# Mutating a minibinder against 3-dehydroquinate dehydratase

The target is 3-dehydroquinate dehydratase from Chloroflexota.

Target sequence: MMRVLLINGPNLNKLGTRKPEVYGTTTLEQVILKVRNHASARGATLVDFQSNHEGAIIDWLQEMAGGADGIVINPGGLAHYSVALRDALEDTNLPVVEIHISDPATREDFRHRFVTATAAAATVTGKGWRGYLEAVDRLAEIVERSRKQ

Starting minibinder: GKEEIVQKYLTKLKEIKKKGIALYKKFKAAGDKESLAYAKFLILVAKHLIRVAEDPDYGIDPNDYTEEELDELLSNSVQMAENILALLERRAQ

Computed backbone of the complex, before any changes:
């Protein structure tokens, strides 16, 4: 049994209407429902948080990490510059899987660097919302492997 | 009104937190480490959701929602916590 924190960073509350040619038309609420159902089928309990505020995300990580087994995070634009979020993720001592809906290689040059990914055990990019399902699967494998040792 | 909706769900969340604390104590005494970890998780989830509902500057500002939207949003959050509680109550039987 696994307890998962799912974090969605800035602007992801607009998923489904924001740049649908890049992000698709599935809303964040619809994605969270699908990901929670997928996690539940694997015996995982998933709790989510979305914020446009870096500090709120960091505070939530600090509050919740002691009760969780792992983190799936789509940091949004914070991925490219937030050392503070990167350090907060590392300080949880939990395995982290980072997910991006779009493929950054097809986007602006400033999106090619993932500062937060240096705190992640894996990164999933460019698979649309279904990338969240893969991220949960990868996290489960990492947690299961560490428990066997 | 909106204040009555928020208070309804706060009451439910506070009750869930109280039950989570009771289950935590029970599983600690029983030495059931797995269930103890889930009880801790439920307590943390309930504390967070209470803050989301109580503090419009941190969480949900009722003025940004219709009564129907607010009710649905809070109901979904409470249901998530209730599902965790139900899991723990089954393990305690």
């Amino acid at each position: 049994m696994m307890r998962v924190l799912l974090i969605n960073g800035p602007n992801l509350n607009k998923l489904g209407t924001r740049k649908p040619e890049v992000y698709g038309t599935t809303t964040l609420e619809q994605v969270i429902l699908k990901v929670r159902n997928h996690a539940s089928a694997r015996g995982a309990t998933l709790v989510d948080f979305q914020s446009n505020h870096e500090g709120a995300i960091i505070d939530w990580l600090q509050e919740m990490a002691g009760g969780a087994d792992g983190i799936v995070i789509n940091p949004g634009g914070l991925a490219h510059y937030s050392v503070a979020l990167r350090d907060a993720l590392e300080d949880t001592n939990l395995p982290v899987v980072e997910i991006h809906i779009s493929d950054p290689a097809t986007r602006e040059d400033f999106r090619h660097r993932f500062v937060t990914a240096t705190a992640a055990a894996a990164t999933v990019t460019g698979k649309g919302w279904r990338g969240y399902l893969e991220a949960v699967d990868r996290l489960a494998e990492i947690v299961e492997r560490s428990r066997k040792q | 009104g909106k204040e009555e909706i928020v208070q309804k769900y706060l009451t439910k969340l506070k009750e869930i937190k109280k039950k989570g604390i009771a289950l935590y104590k029970k599983f600690k005494a029983a030495g059931d480490k797995e269930s103890l970890a889930y009880a801790k998780f439920l307590i943390l989830v309930a504390k967070h959701l209470i803050r989301v509902a109580e503090d419009p500057d941190y969480g949900i500002d009722p003025n940004d929602y219709t009564e129907e939207e607010l009710d649905e949003l809070l109901s979904n959050s409470v249901q998530m916590a209730e599902n965790i509680l139900a899991l723990l109550e089954r393990r305690a039987q």

All structures here are computed, as is every verdict on whether a mutation helps, harms or preserves binding; nothing is measured.

## Round 1: F41Y

Can the binder's second helix take a tyrosine at position 41? The modelled interaction gets much weaker. Phe41 nestles among the target's Arg3, Leu5, Thr45, Val47, Met64 and Gly67, whereas the mutant has no reliable placement. This largely nonpolar patch may leave no room for a hydroxyl.

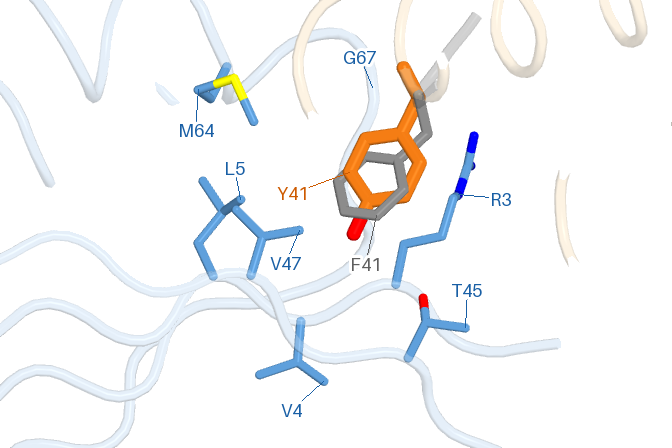
F41Y beside target Arg3, Leu5, Val47 and Met64, with the old side chain gray, the new one orange and target residues blue. Each close-up shows one of several predicted models, with close polar atoms joined by dashes; the text counts only contacts that most of the models share.

## Round 2: F41S

What about serine there? F41S is predicted to be strongly deleterious. No convincing complex forms, probably because a small polar side chain cannot cover the surface that the ring does.

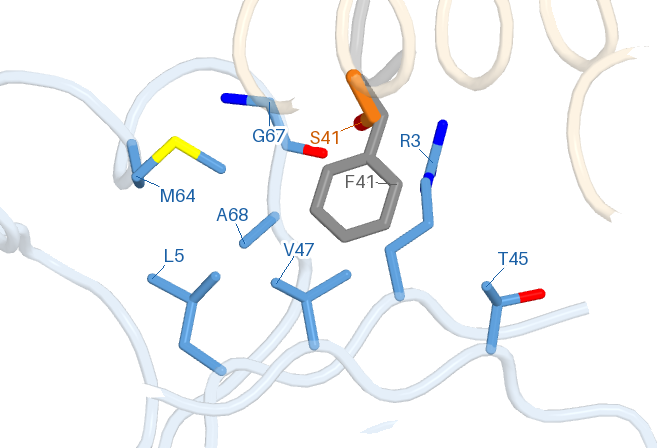
F41S, overlaid on the earlier pose, with target Arg3, Leu5, Val47 and Met64.

## Round 3: K40M

How does methionine fare one position earlier? It makes a far poorer predicted binder. Lys40 hydrogen-bonds to the backbone of target Gly66, which methionine's side chain cannot do. That loss may help explain why the mutant's docking becomes uncertain.

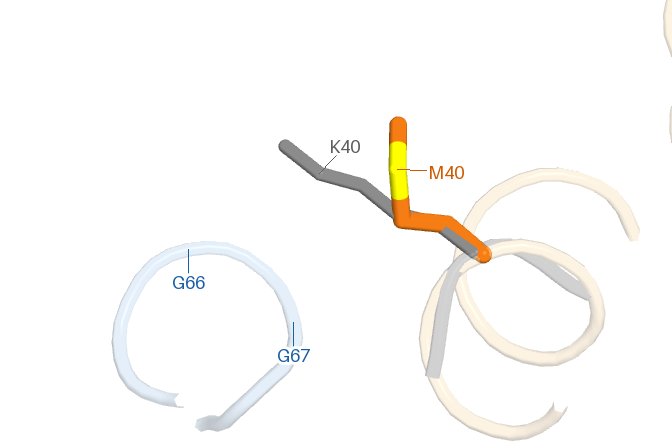
K40M near target Gly66 and Gly67.

## Round 4: T11K/G20A

Do two mutations in the first helix matter? Together they are predicted to be neutral, and the baseline stays. Neither position touches the target consistently, before or after. Elsewhere, binder Asn76 gains a hydrogen bond to target Glu29, while binder Phe41 loses contact with Met64.

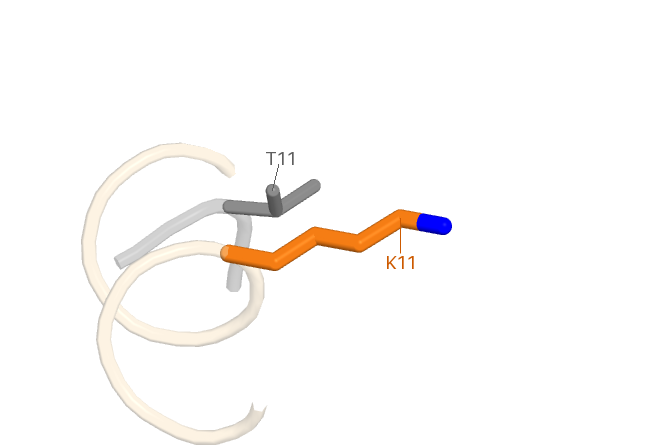
T11K, with no target residue close enough to draw.

## Round 5: Y58L

Can leucine replace a tyrosine in the binder's loop? Y58L is predicted to impair binding. Tyr58 only grazes target Phe49, Trp60 and Glu63, yet the mutant cannot be placed with confidence. Such light contacts do not readily explain the result.

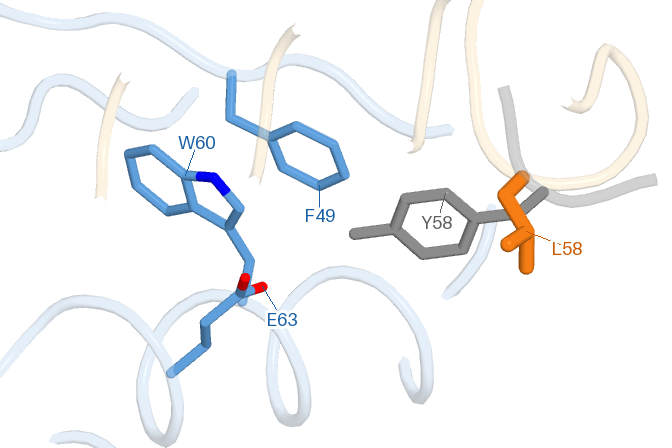
Y58L with target Phe49, Trp60 and Glu63.

## Round 6: K40Y/S77N

What happens with tyrosine at 40 and asparagine at 77? The modelled interface improves, and the pair enters the baseline. Tyr40 trades lysine's hydrogen bond for packing against target Gly66 and Gly67. Glycines leave their backbone exposed, which may suit a flat ring better than a flexible methionine.

Position 77, in the third helix, makes no lasting contact as either residue, and binder Phe41 slips off target Met64. Neither mutation is tested alone, so the credit cannot be divided.

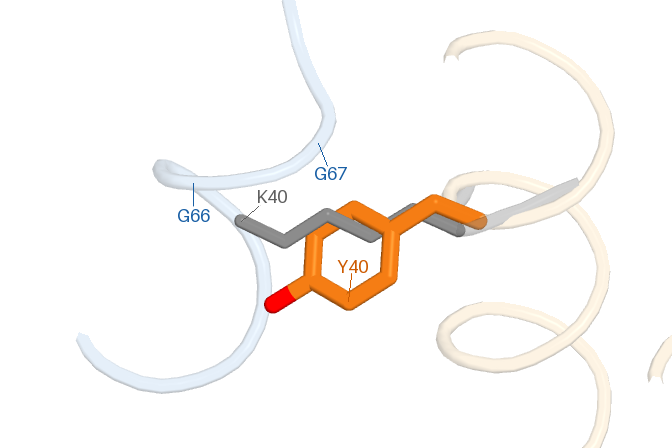
K40Y beside target Gly66 and Gly67.

## Round 7: I84V

What does trimming a carbon from the third helix do? The modelled interaction gets much stronger, so I84V is carried forward. Ile84 rests on target Thr45, and the smaller Val84 touches both Thr45 and Met1.

Hydrogen bonds shift too. Binder Tyr38 and His48 gain bonds to the backbones of target Met1 and Asp48, respectively, and binder Tyr65 reaches Glu29. Binder Ala37 loses its bond to Arg3, as does Tyr38 to Thr45. The shorter side chain may let the whole binder settle differently.

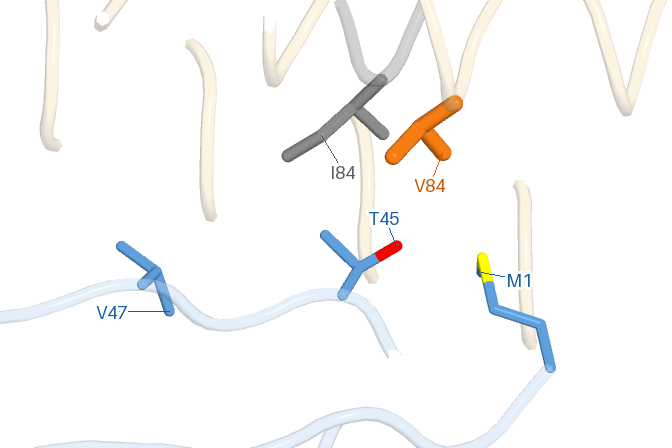
I84V with target Met1, Thr45 and Val47.

## Round 8: N77T/M80Y

Does the same helix accept threonine at 77 and tyrosine at 80? The pair is predicted to impair binding severely. In the current baseline, Asn77 hydrogen-bonds to target Arg36, and Met80 lies against Thr45 and Val47. The mutant finds no dependable pose. Threonine may fall short of the arginine, or a rigid ring may not fit where methionine bends.

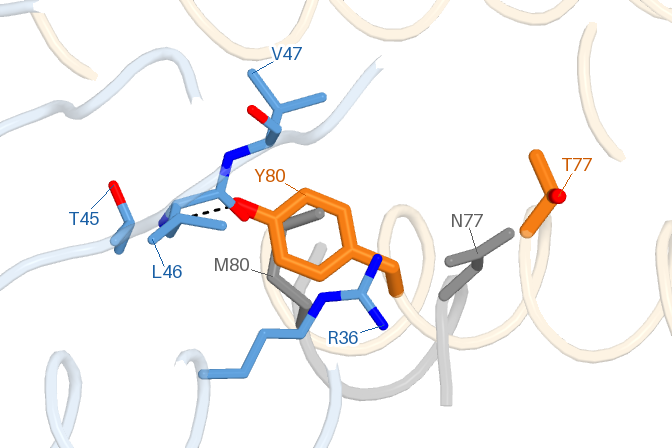
N77T/M80Y near target Arg36, Thr45 and Val47.

## Round 9: L44F/N77L

How about phenylalanine at 44 and leucine at 77? The result is a much poorer predicted binder, whose position on the target is unresolved. Leu44, in the second helix, contacts target Met64, where a ring could be too bulky. Leu77 cannot hydrogen-bond to target Arg36. Either change could be responsible.

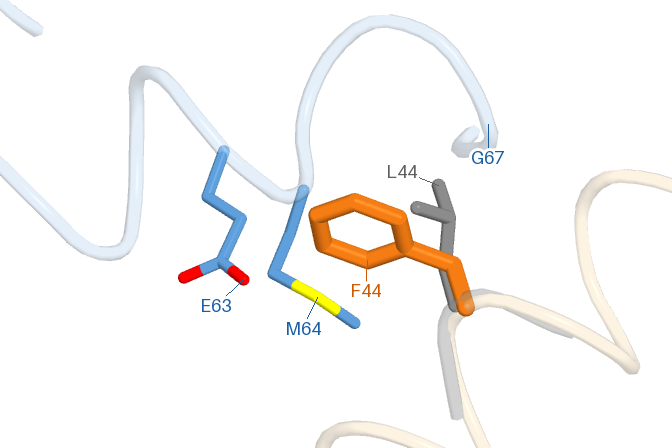
L44F, superimposed on the earlier pose, with target Glu63, Met64 and Gly67.

## Round 10: Y38D

Is there a place for an acid at position 38 of the second helix? Y38D is predicted to be beneficial and joins the baseline. Tyr38 leans on target Met1 and Arg3 and hydrogen-bonds to the Met1 backbone. Asp38 gives up that bond but still touches Met1 and forms a salt bridge with Arg3. Pairing with the arginine's positive charge appears to be worth more than covering it with a ring.

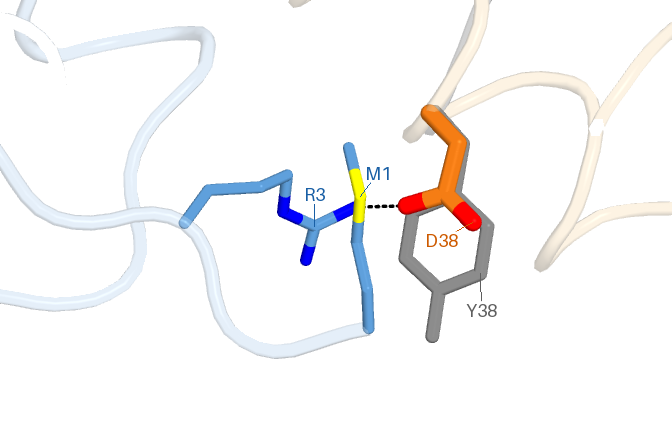
Y38D with target Met1 and Arg3.

## Round 11: V45E

Does an acid also suit binder position 45? With V45E, the modelled interface deteriorates sharply. Valine and glutamate both contact target Val47, but glutamate brings a charge to that hydrophobic strand residue, probably at a cost in lost hydration. Although binder Glu34 and Phe41 pick up new contacts, Tyr40 loses target Gly66, Phe41 loses Met1, and Tyr65 loses its bond to Glu29.

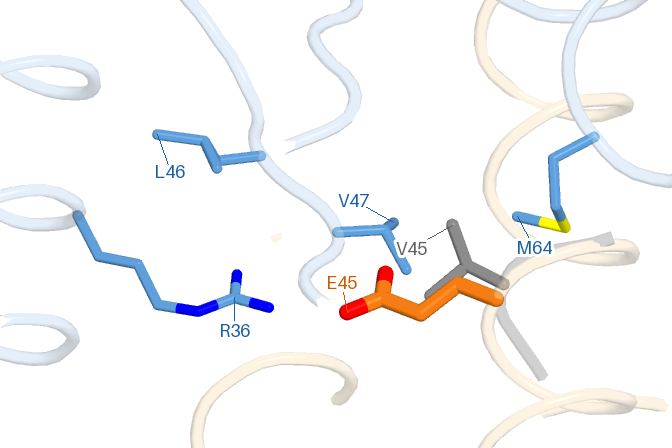
V45E with target Arg36, Leu46, Val47 and Met64.

## Round 12: D38F

What if position 38 becomes aromatic again? D38F is predicted to be highly deleterious. Phe38 packs against target Met1 and Arg3 but cannot form the salt bridge. Binder Ala37 regains its backbone bond to Arg3, while Phe41 loses Met1. With both rings faring worse than aspartate, charge looks like the useful feature here.

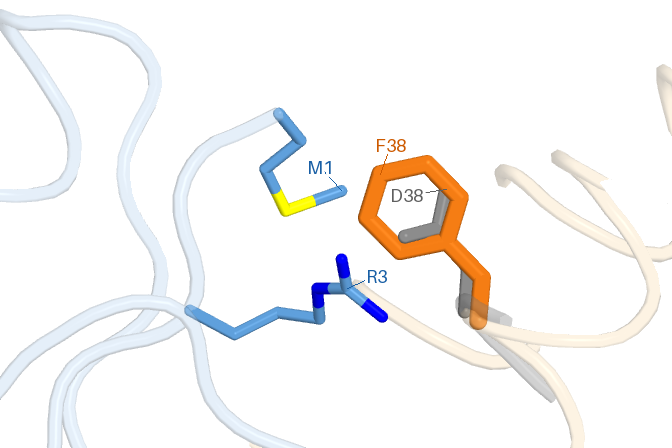
D38F beside target Met1 and Arg3.

## Round 13: Y58L

How does the loop leucine do in the current baseline? The modelled interaction again gets weaker. Tyr58 now packs against target Phe49, which Leu58 merely brushes. Binder Glu34 gains a hydrogen bond to the target's Met1 backbone and Arg51 a salt bridge to Glu63, but these do not compensate. The tyrosine ring may offer reach that leucine lacks.

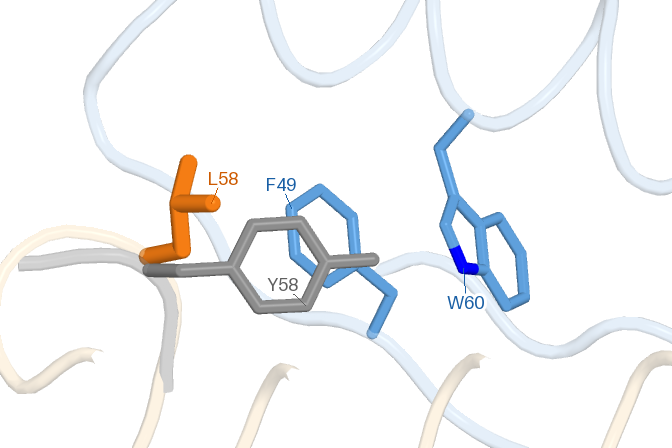
Y58L near target Phe49 and Trp60.

## Round 14: E34D/F41M

Can the second helix take aspartate at 34 and methionine at 41? Predicted binding falls steeply, leaving no trustworthy pose. Glu34 hardly reaches target Arg3, whereas Phe41 now sits against Met1, Arg3, Thr45 and Val47. Losing the ring is the likelier cause, though the two mutations are not separated.

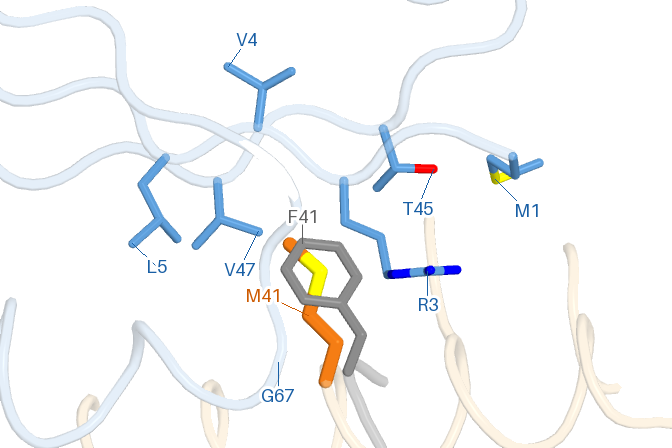
F41M with target Met1, Arg3, Thr45 and Val47.

## Round 15: F41Q/Y58I

What comes of glutamine at 41 with isoleucine at 58? This is a far poorer predicted binder, with no settled docking arrangement. A polar amide replaces the ring beside target Val47, and the loop loses the ring that meets target Phe49. Both losses plausibly contribute.

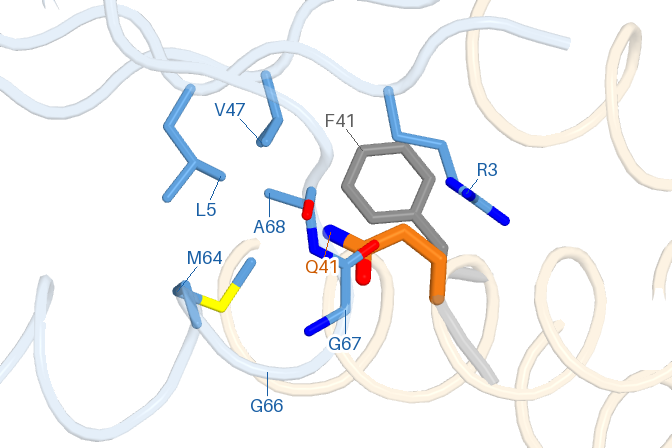
F41Q, laid over the earlier pose, with target Arg3, Leu5, Val47 and Met64.

## Round 16: L44Y/R91M

How do tyrosine at 44 and methionine at 91 perform? The modelled interface deteriorates greatly. Tyr44 keeps leucine's contact with target Met64 and adds Glu63. Near the end of the third helix, Arg91 only skims target Met1, and Met91 has no stable contact. These small shifts do not explain so large a drop.

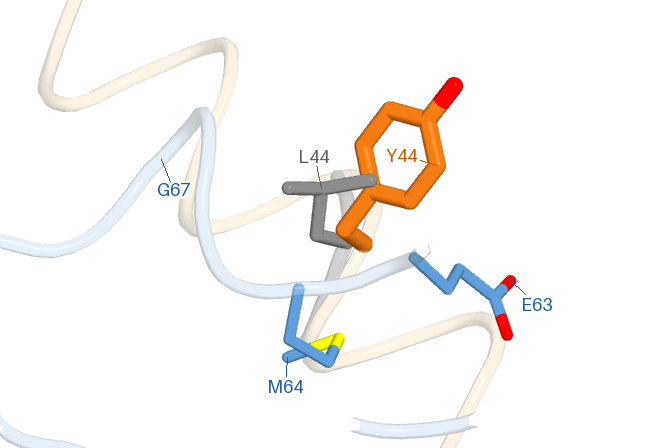
L44Y beside target Glu63, Met64 and Gly67.

## Round 17: F41L

Can leucine stand in for the binder's Phe41? F41L is predicted to impair binding heavily. The ring's packing on target Met1, Arg3, Thr45 and Val47 gives way to an uncertain pose. Hydrophobicity alone seems insufficient, which suggests that phenylalanine's size and flat shape matter.

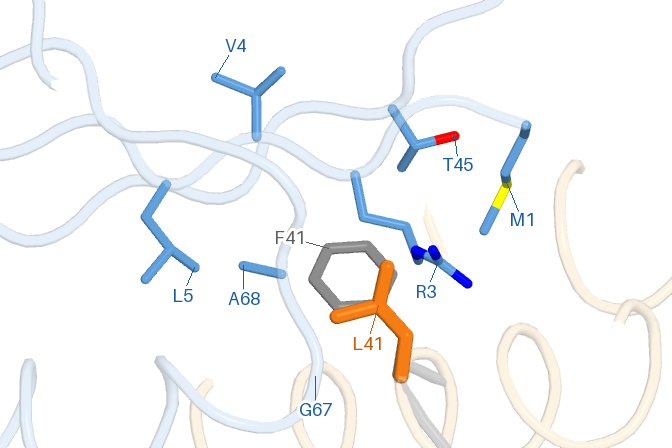
F41L, placed on the earlier pose, with target Met1, Arg3, Leu5 and Thr45.

## What this target wants from a binder

The best design is Y38D/K40Y/S77N/I84V, a far better predicted binder than the start, with a confidently modelled interface.

Final sequence: GKEEIVQKYLTKLKEIKKKGIALYKKFKAAGDKESLADAYFLILVAKHLIRVAEDPDYGIDPNDYTEEELDELLSNNVQMAENVLALLERRAQ

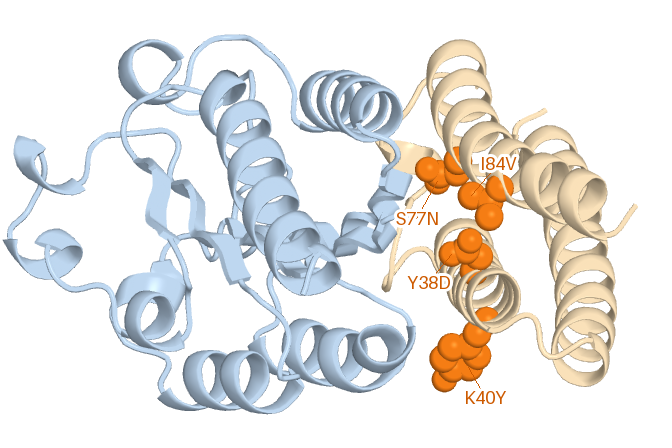
The final complex, with the target pale blue, the binder pale orange and the mutated side chains as orange spheres.

The predictions favor a hydrophobic center over the target's strands. Binder Phe41 covers Met1, Arg3, Thr45 and Val47, and every variant lacking it fares much worse. Around it, the models prefer a nonpolar Val45 against target Val47 and a compact Val84 against Met1 and Thr45. Binder Met80 on Thr45 and Val47 and Leu44 on Met64 also look worth keeping, although their replacements are tested only in pairs.

Around that center, the predictions favor an acid at 38 facing target Arg3 and a tyrosine at 58 against Phe49. Tyr40 over the target's glycines and Asn77 bonded to Arg36 are supported as a pair. Binder His48 hydrogen-bonds to target Asp48 and Trp60, Lys47 pairs with Glu63, and Tyr65 and Leu73 meet Glu29, but none of these positions is varied.

The models argue against replacing Phe41, putting glutamate at 45, methionine at 40 or leucine at 58, and trading Asp38 for a ring. More tentatively, they disfavor aromatic side chains at 44 and 80.